Q: The target is a YopX family protein from Bacillus: MTNLHYRVWDGEQMHYWDDEGISLTIKNDGSWFLWHYADGCVVSSGDKDAVLMWGTGVKDDEGKMIYPSDDIEYYIGTFTLLTHEREKIRLTKRIFISKGNHDIPLGYGENLKVIGNLYEKSNRINKEAAE

The starting nanobody, numbered sequentially along its chain, is: DVQLQESGGGLVQAGGSLRLSCAASGSISSFNRMGWWRQAPGKEREFVARIMRSGRTRLADSVKGRFTISIDSAENTLALQMNRLKPEDTAVYYCFASSDGAYWGQGTQVTVSS

Structure prediction before any mutation:
Amino acid sequence: MTNLHYRVWDGEQMHYWDDEGISLTIKNDGSWFLWHYADGCVVSSGDKDAVLMWGTGVKDDEGKMIYPSDDIEYYIGTFTLLTHEREKIRLTKRIFISKGNHDIPLGYGENLKVIGNLYEKSNRINKEAAE
Amino acid sequence: DVQLQESGGGLVQAGGSLRLSCAASGSISSFNRMGWWRQAPGKEREFVARIMRSGRTRLADSVKGRFTISIDSAENTLALQMNRLKPEDTAVYYCFASSDGAYWGQGTQVTVSS
């Protein structure tokens, strides 16, 4: 069975496809509704700040699905002509979808890891502060 | 046609309290979730608190333990009790409600002096 990997930003928290008790309805006109069994409709496409994101289909090296607007870290090999040294340089980027294509550095980026996303900046900071 | 109107804002000294209210033109029980956001001058609008129809709540970390969100179904209002106010809480506070769409109030000014 193939799971539909989605997440929904409701304006204040992120909901993932595998969170307990949620489900997603999509109508033919493209409108959508996120449900929770205890709350009813949590958020919908009519909400000003709501964002539905589909997984890119690519997982980071820890098995975490990469979504549009994720911040990732990755490493590239370089060769410095002056010193003749090979190094690995840490880079970060935010993932975008353009014309149905993602910009994940497949084929040249190593050790991909999701480190945050556009929407959960405050949550990411709070988690880091707690540890 | 949903209209939301905030009230209860004002000037208060640090350590003081304010209670904000949000009145809805339709039945408040028709919304799946309601809440409060705030916007300080020069900053983006930020989440403060929300309450689900089920009664489940969520508050921003910066206000946990100081703010309480509630619904009074008899008065058809959403409330935000703000205690131990800090100058950093100074902002325009907006009421928000969601059902088949998102609705926002016009905002009420809260100013906390040191």

A: Every structure and mutation effect here is inferred from computer predictions rather than measured.

Q: I'm worried that R to K at position 33, in CDR1, might wreck binding. Should I be?

A: Yes, binding is predicted to worsen. R33 hydrogen-bonds to the backbone of target D10 and V42 and forms a salt bridge with target D47. Lysine yields no reliable pose, perhaps because it cannot reproduce arginine's spread of hydrogen bonds.

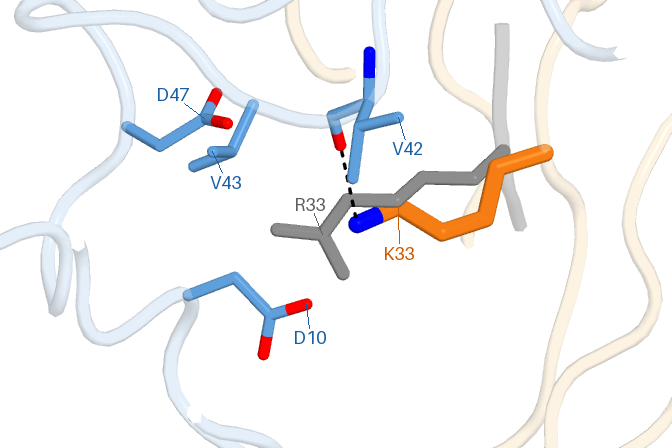
R to K at position 33, old side chain gray and new orange, with target D10, V42 and D47 in blue. Only one of the repeated predictions is pictured each time, with dashes for its possible hydrogen bonds; the description keeps to bonds found in a majority of the models.

Q: Would N to W at position 32, in CDR1, disrupt binding?

A: No, it greatly enhances predicted binding and becomes the running best. Asparagine touches target C41 and bonds to its backbone. Tryptophan gives up that bond but covers target F33 and the strand from C41 to S44, probably burying more nonpolar surface. Binder D100 also gains a hydrogen bond to target S44.

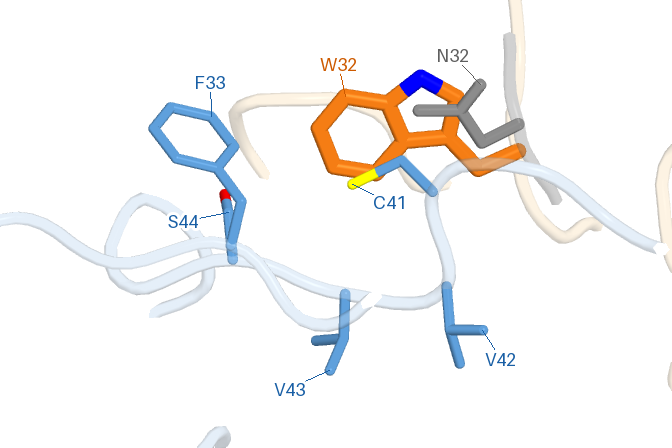
N to W at position 32, with target F33 and C41 to S44.

Q: True or false: W to R at position 32, R to I at 56 in CDR2 and G to A at 101 in CDR3 would together boost affinity.

A: False; predicted affinity plunges, with no dependable pose. This step removes W32's packing and R56's salt bridge to target D39, while G101 only grazes the target. No single mutation can be blamed.

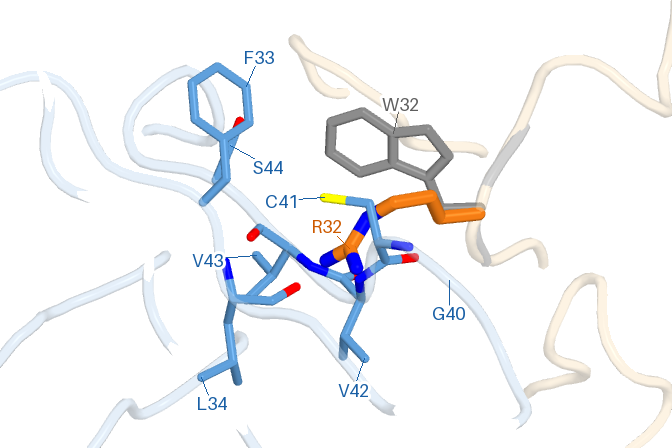
W to R at position 32, overlaid on the earlier pose, with target F33 and G40 to S44.

Q: Does R to K at position 33 gain or lose affinity with W32 present?

A: It loses much of its predicted affinity. Here R33 keeps its backbone bonds and pairs with target D10, E12 and D47. The lysine variant again cannot be placed reliably, suggesting that charge alone is insufficient.

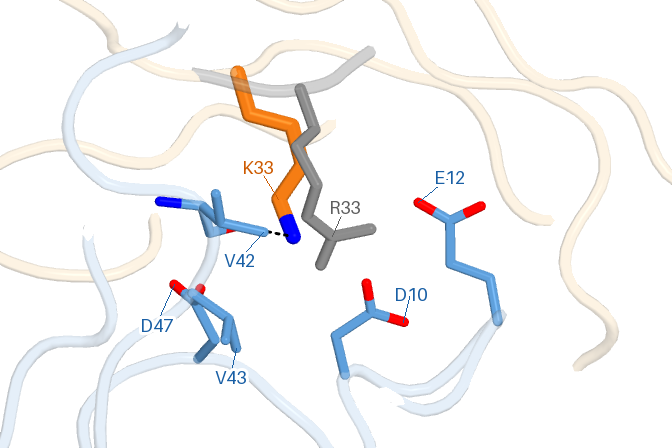
R to K at position 33, with target D10, E12, V42 and D47.

Q: Is complex formation favoured or disfavoured by R to V at position 50, in CDR2?

A: Strongly disfavoured in the prediction, with no trustworthy pose. R50 makes a salt bridge to target E12 and a hydrogen bond to target Q13; valine's short, nonpolar side chain can supply neither.

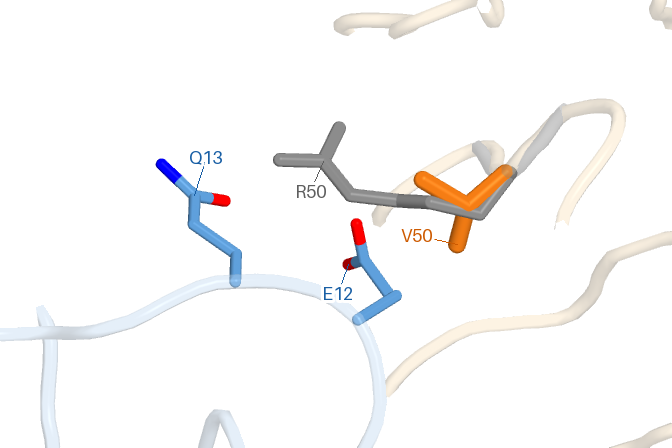
R to V at position 50, overlaid on the earlier pose, with target E12 and Q13.

Q: Should I worry that A to R at position 102, in CDR3, might wreck binding?

A: No, it is expected to enhance it, and joins W32 in the running best. Alanine merely brushes target G46 and D47. Arginine bonds to the target's D10 backbone and pairs with its E12, D47 and D49. Matching this acidic patch apparently outweighs binder R50 and R58 losing their salt bridges to target E12.

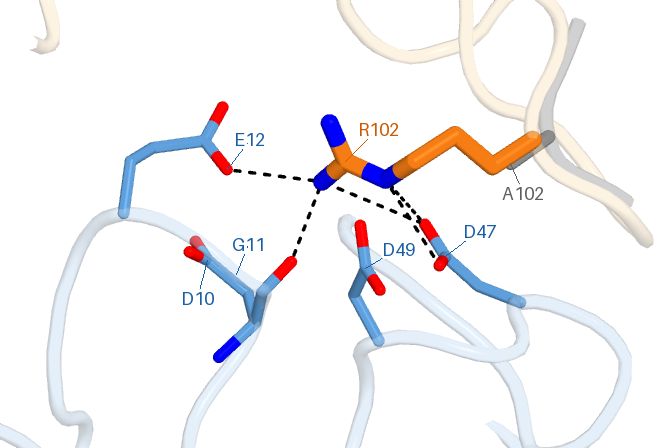
A to R at position 102, with target D10, E12, D47 and D49.

Q: Would M to H at position 52, in CDR2, disrupt binding?

A: Yes, predicted binding is severely disrupted, leaving the pose uncertain. Methionine rests against target D39 and V42, where a rigid, more polar ring may fit poorly.

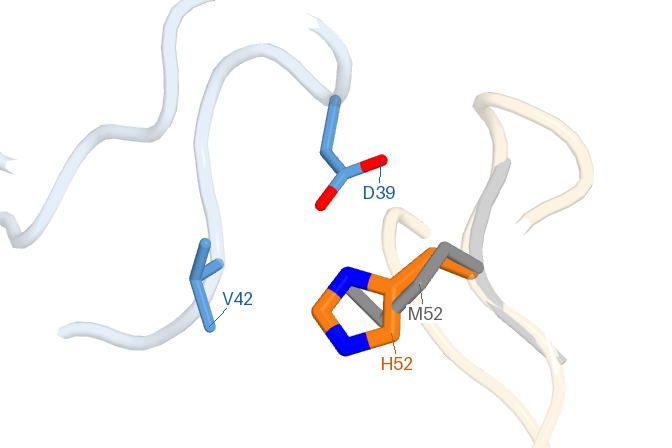
M to H at position 52, overlaid on the earlier pose, with target D39 and V42.

Q: True or false: S to F at position 54 and R to L at 58 in CDR2, plus S to F at 98 in CDR3, would boost affinity.

A: True, predicted affinity rises, and all three carry forward. F54 stays against target D39 without serine's hydrogen bond. L58 still touches target Q13 but loses a bond to the target's E12 backbone. F98 trades a hydrogen bond to target D47 for packing across the target's C41 to S44 and D47.

The pose shifts: W32 now lies on target G40 and C41, framework W37 bonds to target E12, and R50 pairs with target D10. F98's broad contact plausibly helps, but this step isolates no mutation.

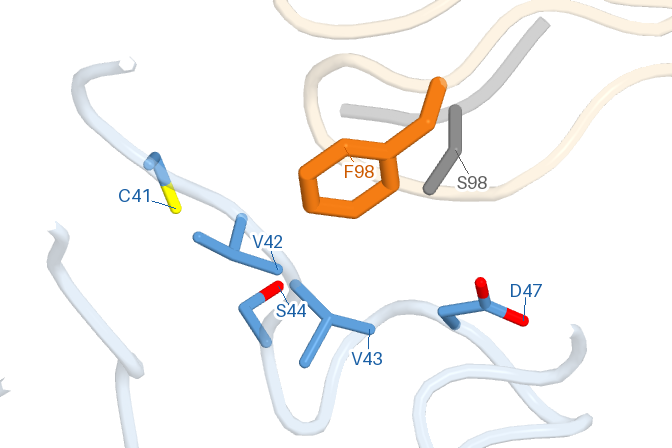
S to F at position 98, with target C41 to S44 and D47.

Q: Does R to Y at position 56 gain or lose affinity against the running best?

A: It loses predicted affinity. Tyrosine touches target D39 without arginine's salt bridge, and the pose moves, so that charge pairing probably matters.

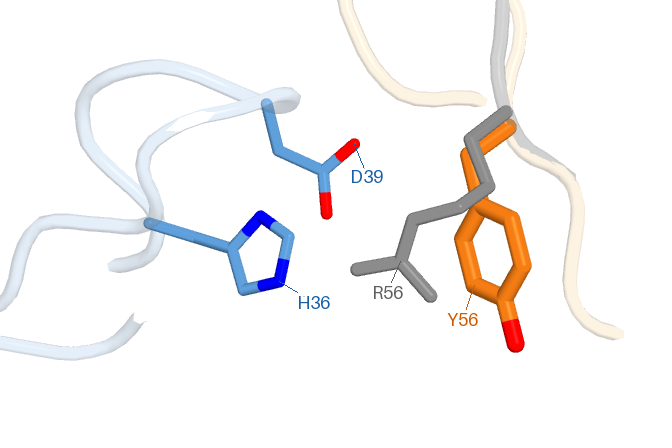
R to Y at position 56, with target H36 and D39.

Q: Is complex formation favoured or disfavoured by M to L at position 52?

A: Disfavoured, as modelled. Leucine still contacts target D39, but binder R33 and R50 lose their bonds to target D10. Its branched shape may disturb how neighbouring residues sit.

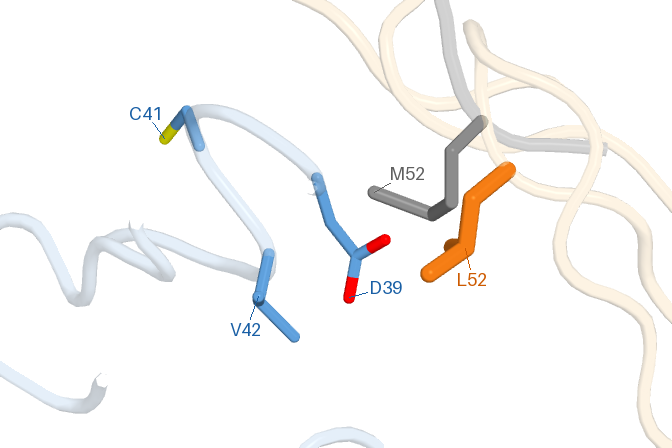
M to L at position 52, with target D39, C41 and V42.

Q: I'm worried about combining R to L at position 50 with F to W at 96 and F to V at 98, both in CDR3. Should I be?

A: Yes, binding is predicted to worsen sharply, and no credible pose emerges. Leucine cannot replace R50's polar links to target D10, E12 and Q13. Tryptophan adds bulk where F96 meets target E12, and valine offers the target strand less surface. Their shares are unclear, though replacing R50 alone hurts in an earlier step.

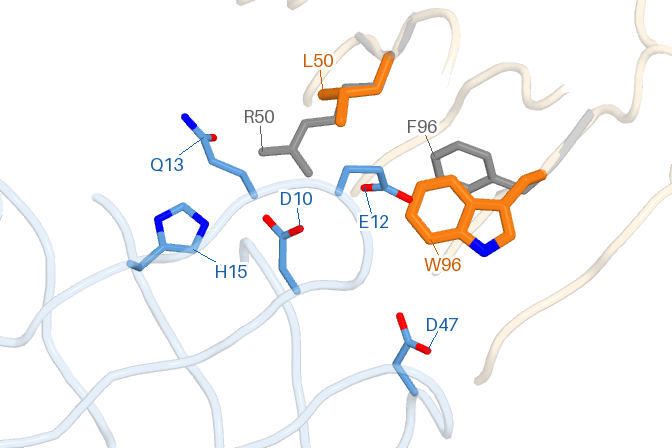
R to L at position 50 and F to W at 96, overlaid on the earlier pose, with target D10, E12 and Q13.

Q: Would F to V at position 96 disrupt binding?

A: No, predicted binding looks about the same, and the running best keeps F96. Valine loses the contact with target E12, and R33 loses its bond to the target's D10 backbone. The contacts don't explain why this costs so little.

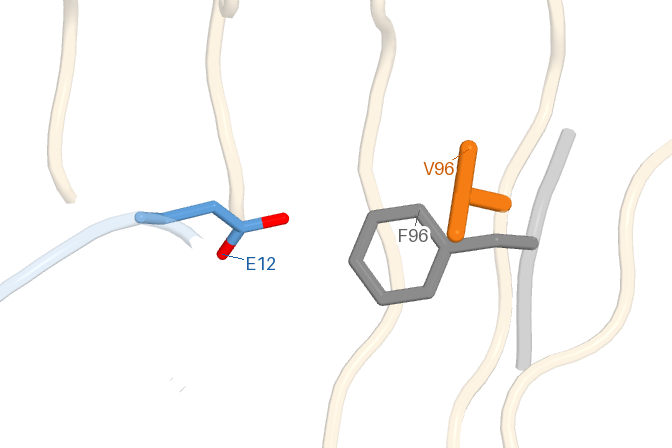
F to V at position 96, with target E12.

Q: True or false: F to P at position 98 would boost affinity.

A: False; computed affinity falls steeply. Phenylalanine spans target C41 to S44 and D47, whereas proline makes no lasting contact and may distort the loop. Binder W37 also loses its hydrogen bond to target E12.

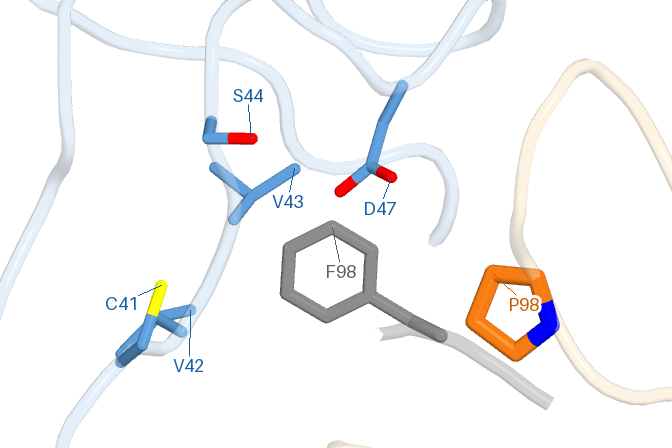
F to P at position 98, with target C41 to S44 and D47.

Q: Does combining W to N at position 32, R to K at 56 and R to L at 102 gain or lose affinity?

A: It loses heavily in the prediction, with no reliable placement. The ring on target G40 and C41 goes, as does the charge facing target E12, D47 and D49, while lysine preserves the charge that pairs with target D39. Their effects cannot be separated.

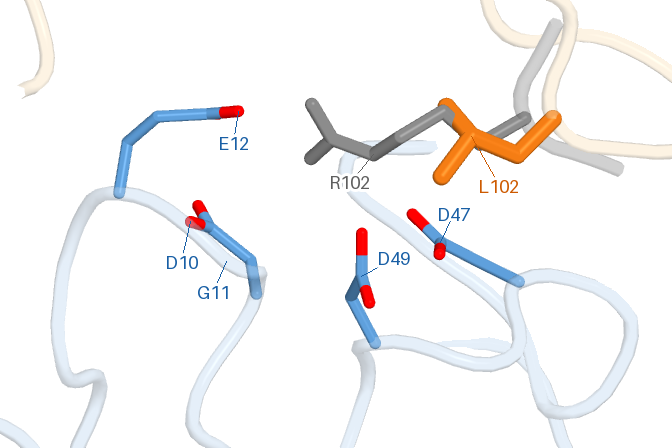
R to L at position 102, overlaid on the earlier pose, with target E12, D47 and D49.

Q: Is complex formation favoured or disfavoured by M to Y at position 52?

A: Strongly disfavoured, as computed, with the pose unresolved. Tyrosine may be too bulky for methionine's place beside target D39. Since histidine and leucine also fare worse, a slender, flexible chain seems preferred.

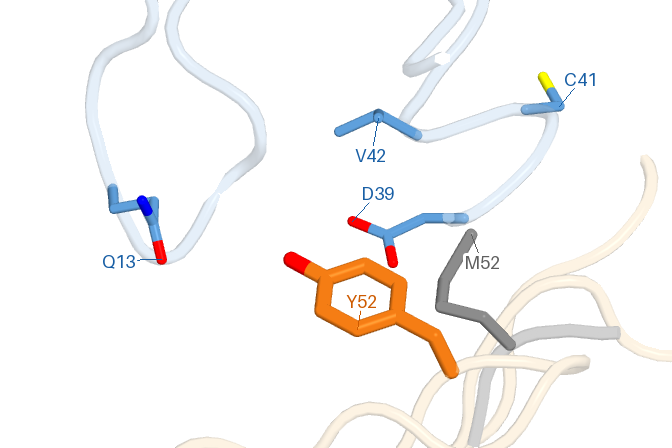
M to Y at position 52, overlaid on the earlier pose, with target Q13, D39 and V42.

Q: Should I worry about F to Y at position 98?

A: Yes, binding is predicted to weaken. Tyrosine gains hydrogen bonds to target S44 but stops covering target C41 and V42. That nonpolar packing seems worth more than the new bonds and the added contacts near the target's C terminus.

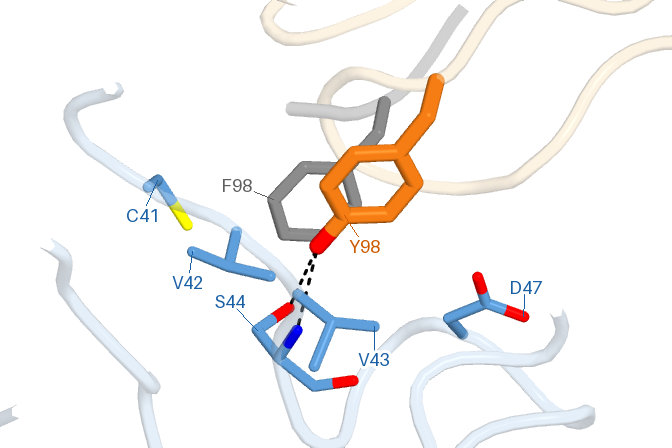
F to Y at position 98, with target C41 to S44 and D47.

Q: Would M to E at position 52, F to I at 98 and R to A at 102 disrupt binding?

A: Yes, modelled binding suffers badly, and no convincing pose remains. Glutamate could repel target D39, isoleucine lacks the ring covering the target strand, and alanine cannot form R102's salt bridges. Any of these could contribute.

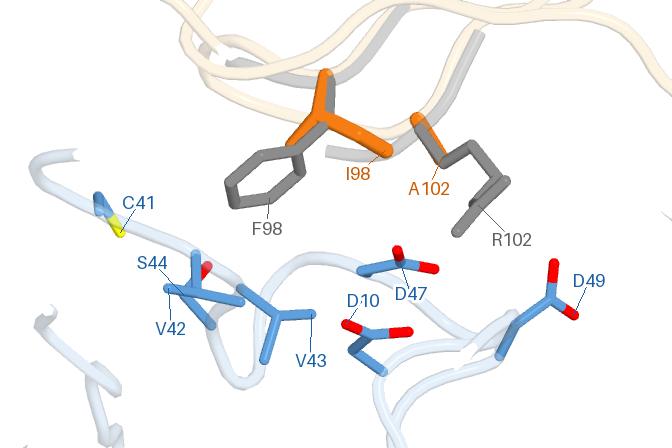
F to I at position 98 and R to A at 102, overlaid on the earlier pose, with target C41 to S44, D47 and D49.

Q: Which design is best overall?

A: The one carrying W32, F54, L58, F98 and R102, which has a confidently modelled interface and is predicted to bind far better than the start: DVQLQESGGGLVQAGGSLRLSCAASGSISSFWRMGWWRQAPGKEREFVARIMRFGRTLLADSVKGRFTISIDSAENTLALQMNRLKPEDTAVYYCFAFSDGRYWGQGTQVTVSS

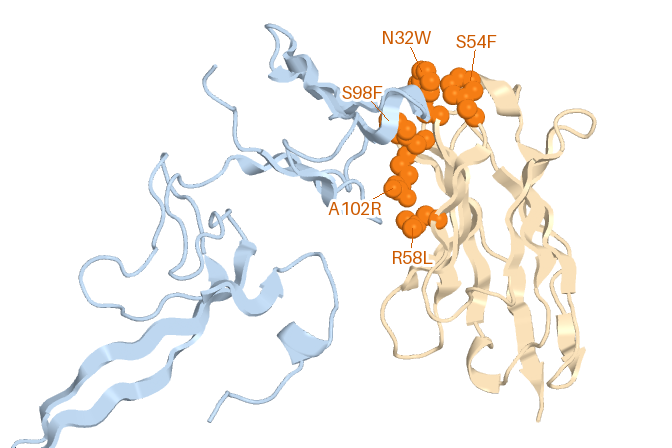
The final complex, target pale blue and binder pale orange, with side chains that differ from the start as orange spheres.

Q: What does this target want from a binder?

A: The predictions favour arginines at binder positions 33, 50 and 102, facing the target's acidic D10, E12, D47 and D49, and at 56, facing its D39. They also favour aromatic cover for the target strand from G40 to S44, supplied by binder W32 and F98, and flexible methionine at 52. Binder F54 and L58 are never tested alone, and position 96 tolerates valine.

They argue against removing those arginines, even for lysine at 33, against rings or branching at 52, and against proline or an added hydroxyl at 98.